User: The target is a multi-ubiquitin domain-containing protein from unclassified Actinomycetota.

Target sequence: MNARDERHEFEISIDGEEYTLTQKEMPATEILSLAGKSYDAFYLVEMRADHTRAEYKDGSAVVKLHNGLKFITVHVGPTPVS

Starting nanobody, numbered sequentially: EVQLVESGGGLVQPGGSLRLSCAASGRNFMGRPYGWFRQAPGQEREFVALIYPGGSSTDYSDSAKGRFTISRDNAKNTVYLQMNSLKPEDTGVYFCAARSLSSREFAYWGQGTQVTVSS

Co-folded model of the target and the binder:
């Protein structure tokens, strides 16, 4: 055990699968990649217990982690090049 | 259900290297922390190394620091332990273990692979 280890375990879910993480923050794209998906075709949505949602359509958005976070991945379909 | 199968153990001379592999099958490989433990005859099982999902933290026992490296390949559902500068004191059965989804306990264990460091 290292006294400089501020390691806090956060149990989150992504599409119903549980993940044990230690980072206090992660970019949304990294969270999505834990489920094997990319922002080319999906984006991350946080589902809260009070029925509110946070859509992370910008994959570079930094998400603060805590126990019990629930995410889903949402497919956006083909993305045209503008 | 998680099943774990270790491989890569064997007989090696002091100062040698071995790479252990832990093939995992079952649910949610990517979301679980994995660890390596070892047990010498007549001794209690002891922690060697721990790895978290997604390239997050690793942790090592004092005896492993600087000599052993834990890694994981999520595409292959495999956890590795690279062991360098092996000493006779590293002799033992090495177990791969996976955390339960609902607790902080290691609930799933492999059968173990024997590592013997002897001339």

Model: Every structure and binding outcome here comes from computation, not experiment.

User: Round 1 changes the nanobody's CDR2: L to Q at position 50, G to V at 54 and S to D at 57. What happens?

Model: The starting design has no reliable placement on the target, so its contacts are unknown. The variant scores about the same and is no easier to place. The start remains the running best.

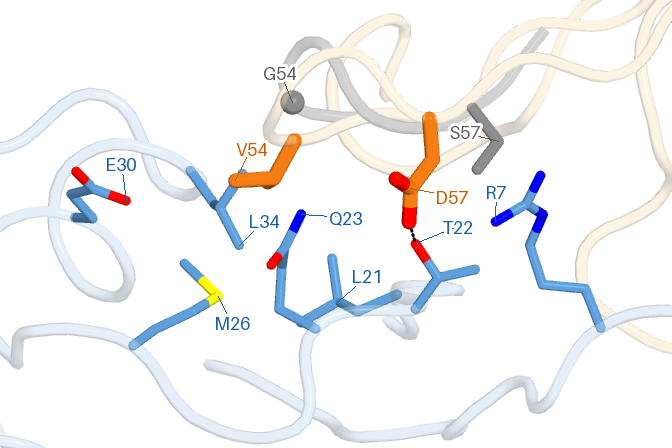
Binder changes G to V at 54 and S to D at 57 near target R7, Q23 and M26, with old side chains gray, new ones orange and target residues blue. The close-ups each come from a single predicted structure, whose polar contacts are dashed; the text follows the consensus of the predictions, so the two can differ.

User: What about round 2, P to R at position 33 and D to Y at 59?

Model: Neither original residue has a known partner yet. The pair scores below the running best, and without a dependable pose, contacts cannot explain why.

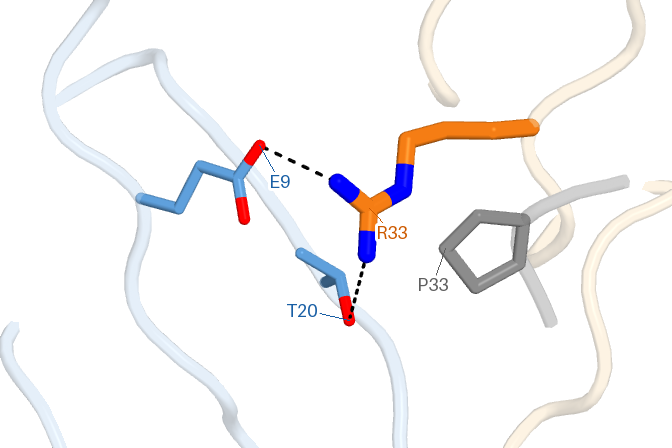
P to R at 33, with target E9 and T20.

User: Round 3 tries P to H at position 53 and S to H at 56.

Model: These CDR2 residues also lack trustworthy contacts. Computed binding goes down, and the placement is still too uncertain to suggest a cause.

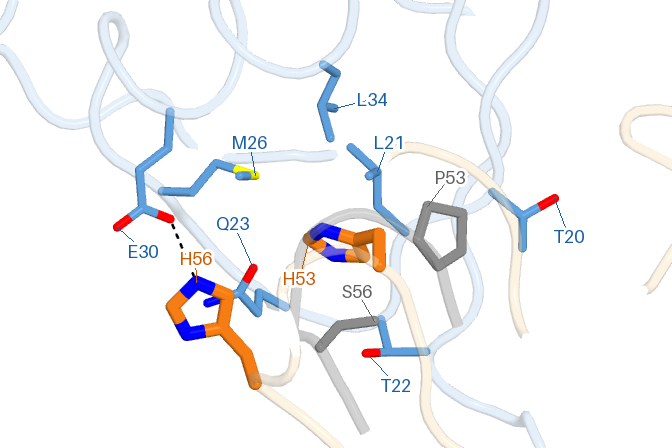
P to H at 53 and S to H at 56, with target T20 through Q23.

User: And round 4, S to Q at position 100 and L to Q at 101?

Model: Both sit in CDR3, with no partners established. The modelled interface improves, making this the running best. Q100 has no consistent contact and Q101 only grazes target E18. A polar residue may suit that acidic strand better than leucine, but neither change is tested alone.

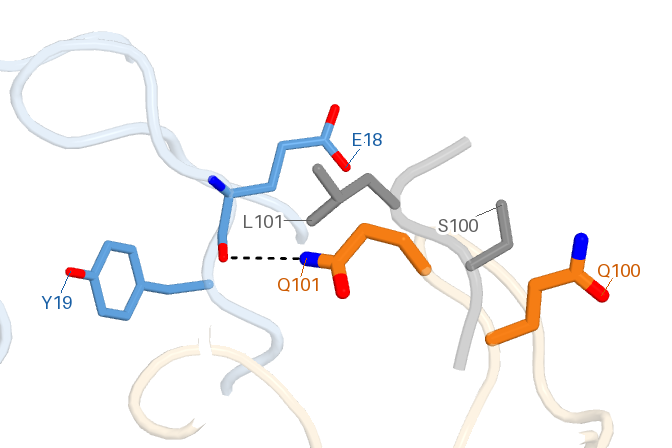
S to Q at 100 and L to Q at 101, with target E18 and Y19.

User: Round 5 combines M to A at position 30, L to Q at 50 and G to V at 54.

Model: Beforehand, M30 in CDR1 rests against target L34, while L50 and G54 just brush target A3 and L34, respectively. The design is predicted to bind far better, and all three changes carry forward. V54 lies against target Q23 and M26, and binder S57 gains a hydrogen bond to Q23. A30 skims target Y19 and L34, while Q50 has no lasting partner. Valine plausibly adds packing that glycine cannot, though the credit belongs to the group. Two of these changes also appear in the neutral first round, so context seems to matter.

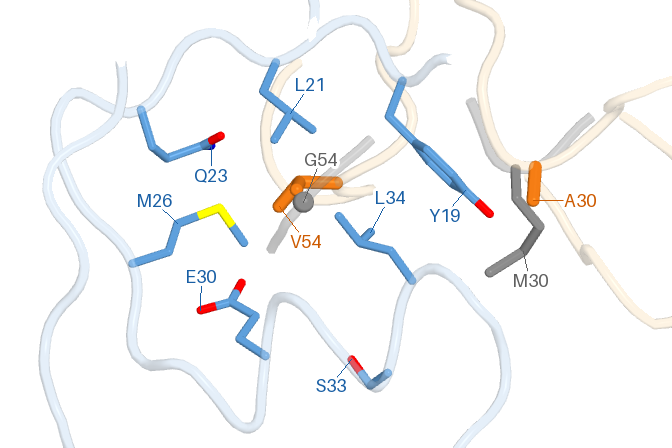
G to V at 54 and M to A at 30, with target Y19, Q23, M26 and L34.

User: How does round 6 fare, with R to W at position 27 and G to V at 31?

Model: In CDR1, R27 forms a salt bridge with target E17, and G31 hydrogen-bonds to target T20, backbone to backbone. The modelled interface deteriorates sharply, leaving no reliable pose. Tryptophan removes the charge and valine may crowd the backbone pairing; either could be responsible.

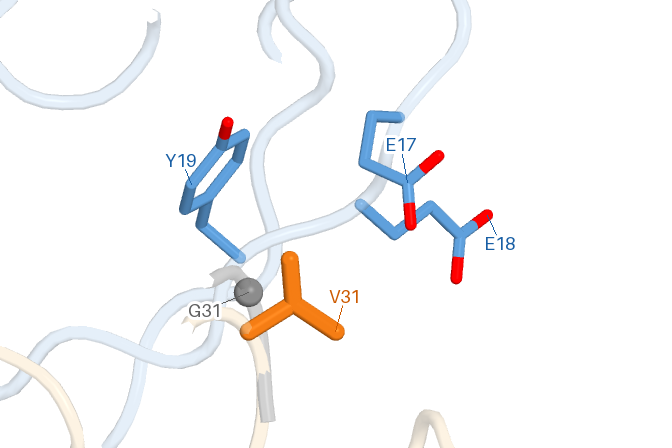
G to V at 31, with target E17, E18 and Y19.

User: Round 7 is G to Y at position 31 alone.

Model: G31 again starts with its backbone bond to target T20. This change is predicted to be severely damaging, and the binder can no longer be placed with confidence. Such a close approach to the strand probably depends on glycine's small size or backbone flexibility.

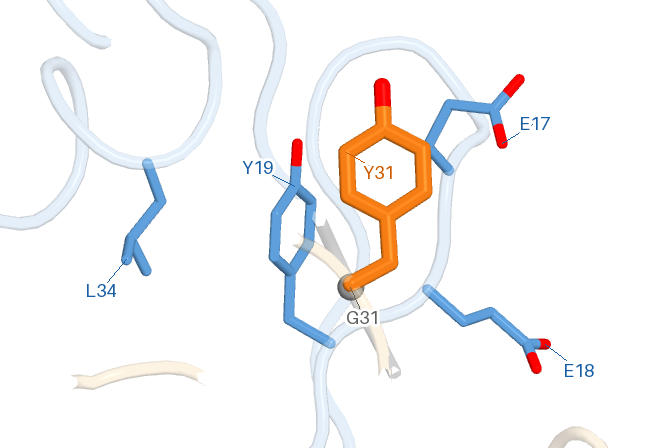
G to Y at 31, with target E17, E18, Y19 and L34.

User: What does S to D at position 57 do in round 8?

Model: S57 hydrogen-bonds to target T22 and Q23. Aspartate is predicted to be advantageous and joins the running best. It keeps those bonds and adds a salt bridge to target R7, so the likely gain is a complementary charge on a side chain still short enough to fit.

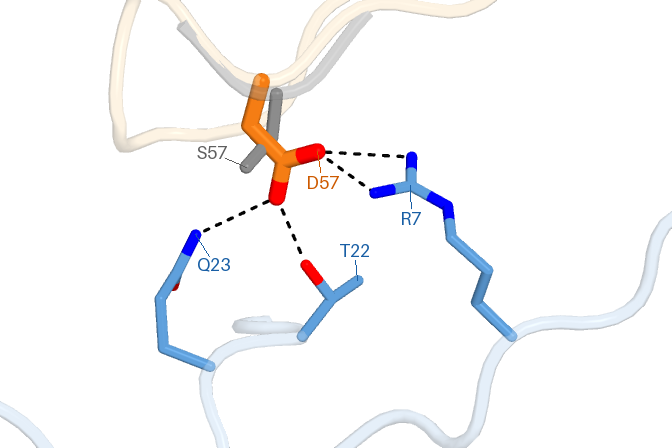
S to D at 57, with target R7, T22 and Q23.

User: Round 9 pairs D to R at position 59 with S to G at 102.

Model: D59 has its own salt bridge to target R7, and S102 lightly touches target E11 and E18. Computed binding goes up, and both changes stay. R59 rests against target D5, G102 only grazes E11, and binder R104 gains a hydrogen bond to the D5 backbone. With D57 already pairing with R7, a positive residue near acidic D5 may be more useful, or glycine may let CDR3 settle differently.

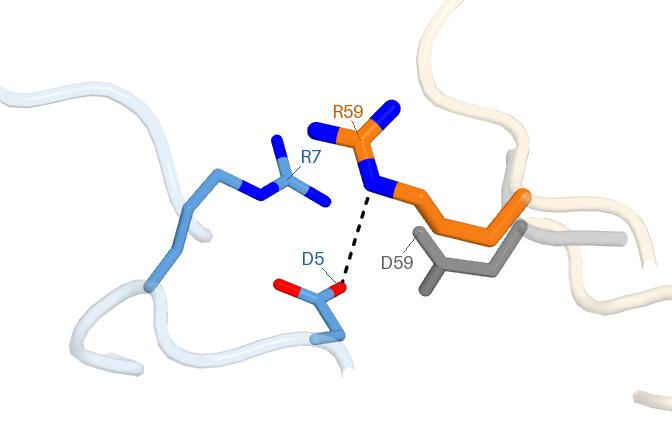
D to R at 59, with target D5 and R7.

User: And G to Q at position 31, in round 10?

Model: The glycine's contact is still its backbone bond to target T20. The variant scores far below the running best. Q31 lies along target E17, E18 and Y19 and hydrogen-bonds to Y19, but the T20 bond disappears. The binder also loses R27's salt bridge to E17, N28's bond to the E18 backbone and P53's packing against L21. Making room for a side chain apparently displaces the surrounding loops, costing more than the new contacts return.

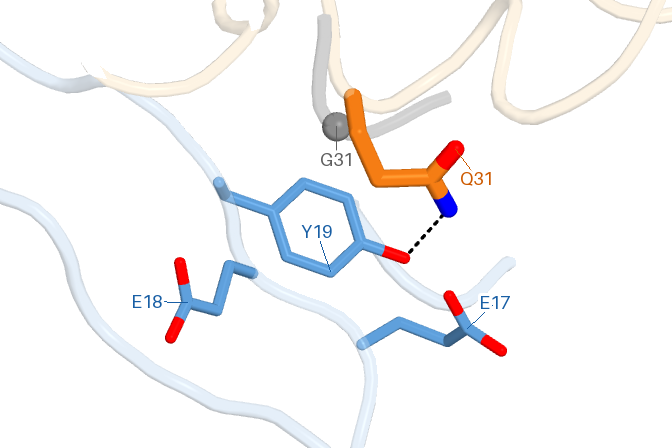
G to Q at 31, with target E17, E18 and Y19.

User: Round 11 makes Q to E at position 100, Q to L at 101 and G to S at 102.

Model: Q100 has no steady partner and G102 hardly reaches target E11. Q101, however, now packs against target E18 and hydrogen-bonds to its backbone and to T20. The design is predicted to bind worse. L101 keeps only the packing, S102 bonds to E18, and E100 stays unengaged. R59's packing on target D5 and R104's bond to its backbone are lost. Losing glutamine's amide is a plausible cause, as is adding negative charge near an acidic surface.

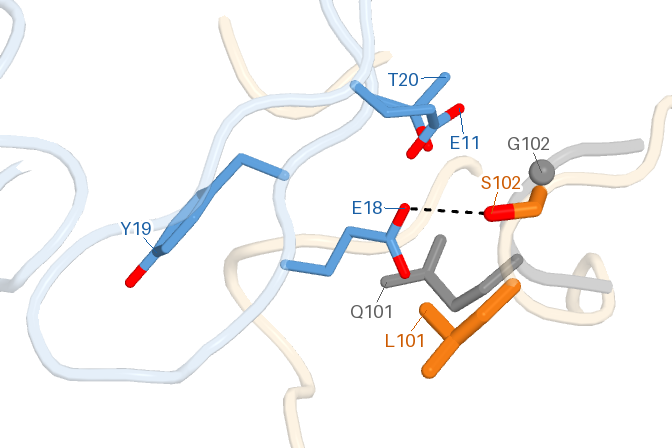
Q to L at 101 and G to S at 102, with target E11, E18 and T20.

User: What about round 12: D to S at position 57, R to D at 59 and Q to L at 101?

Model: On the target, D57 engages R7, T22 and Q23, R59 touches D5, and Q101 bonds to E18 and T20. Computed binding goes down steeply. S57 keeps its hydrogen bonds without the salt bridge, L101 merely packs against E18, and binder P53 leaves target L21. D59 takes over pairing with R7, binder Y52 and T58 also reach R7, and R104 makes a backbone bond to target A3. This suggests a shifted interface whose gains do not replace the hold on the strand.

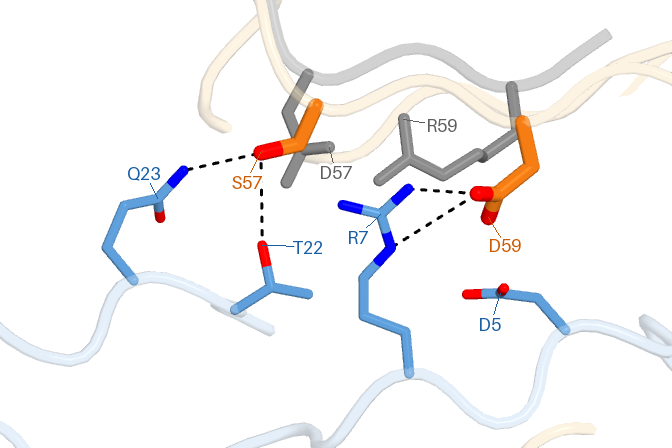
D to S at 57 and R to D at 59, with target D5, R7, T22 and Q23.

User: Round 13 tries D to N at position 57 and R to S at 99.

Model: Besides its hydrogen bonds, D57 forms a salt bridge with target R7, as R99 in CDR3 does with target E9. Together the changes are predicted to be highly damaging, and no dependable pose remains. Removing both charges probably explains this, although their shares cannot be separated.

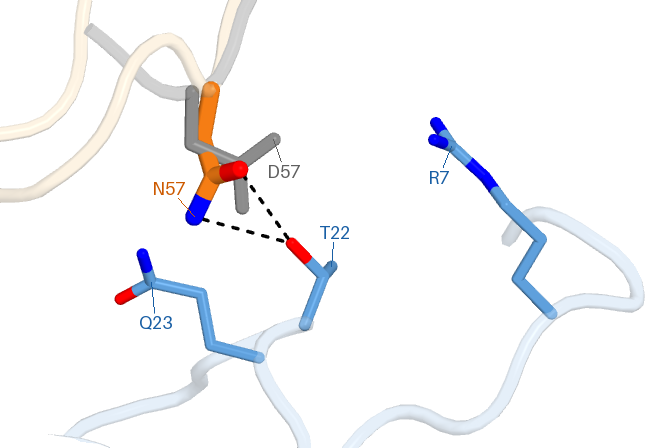
D to N at 57, with target R7, T22 and Q23.

User: How about Y to E at position 52, in round 14?

Model: Y52 in CDR2 hydrogen-bonds to target D5 and E9 and packs against E9, T20 and T22. The modelled interface deteriorates greatly, and the placement becomes uncertain. Glutamate lacks the ring's broad surface and would probably be repelled by D5 and E9.

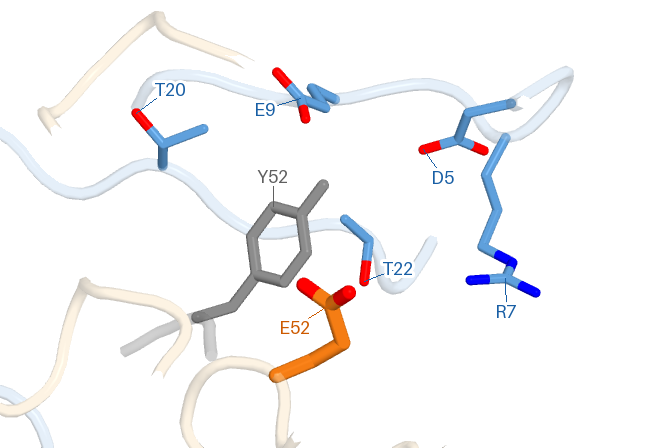
Y to E at 52, with target D5, E9, T20 and T22.

User: Round 15 has P to N at position 53 and D to E at 57.

Model: P53 sits against target T20 and L21, while D57 links R7, T22 and Q23. This variant is predicted to bind far worse, with no clear pose to inspect. Proline's rigid ring may shape CDR2, and glutamate may be too long despite keeping the charge, but neither effect is isolated.

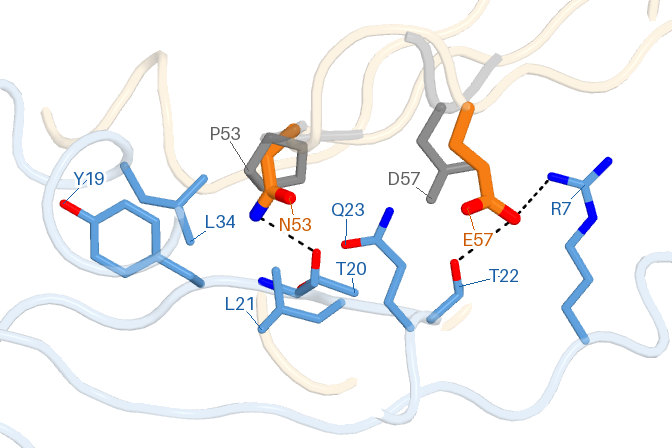
P to N at 53 and D to E at 57, with target R7 and T20 through Q23.

User: And round 16, G to R at position 31, P to A at 33 and P to G at 53?

Model: All three original residues contact target T20, and P53 also meets L21. The combination scores far below the running best and cannot be reliably placed. Earlier results at 31 suggest arginine alone could account for this, though removing the prolines may also loosen both loops.

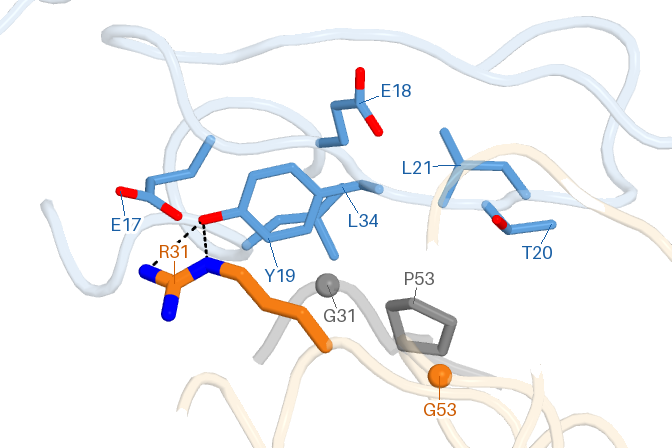
G to R at 31 and P to G at 53, with target E17 through L21.

User: Which design is best overall?

Model: The running best from round 9, which scores far above the start and has a confidently predicted interface. It carries A30, Q50, V54, D57, R59, Q100, Q101 and G102.

Final sequence: EVQLVESGGGLVQPGGSLRLSCAASGRNFAGRPYGWFRQAPGQEREFVAQIYPVGSDTRYSDSAKGRFTISRDNAKNTVYLQMNSLKPEDTGVYFCAARQQGSREFAYWGQGTQVTVSS

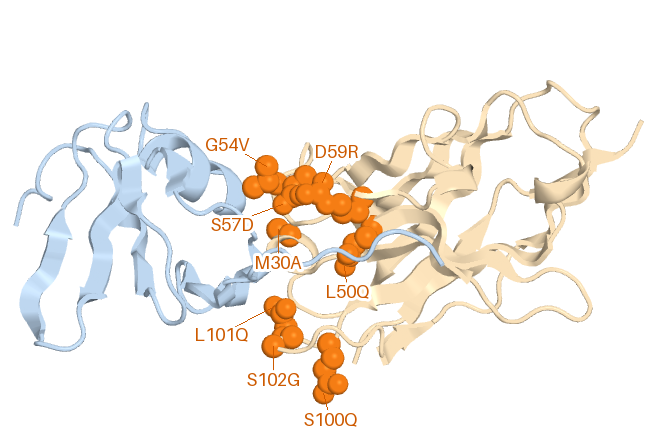
The final complex, with the target pale blue, the binder pale orange and side chains that differ from the start as orange spheres.

User: What does this target want from a binder?

Model: The predictions favor a close fit along the target strand from E17 to L21. On the binder, that means glycine at 31 for backbone pairing, prolines at 33 and 53 for packing, and amides at 28 and 101 to bond with the E18 backbone. Tyrosine at 52 supplies both a ring and hydrogen bonds, and valine at 54 packs against target Q23.

They also favor matched charges: aspartate at 57 for target R7, with arginines at 27 for E17, at 59 near D5, and at 99 and 104 for E9. Single changes support G31, Y52 and D57 most directly; the rest is inferred from contacts or grouped changes.

They disfavor bulk at 31, an acid at 52, and combinations that strip away the salt bridges or Q101's hydrogen bonds, even when new contacts appear elsewhere.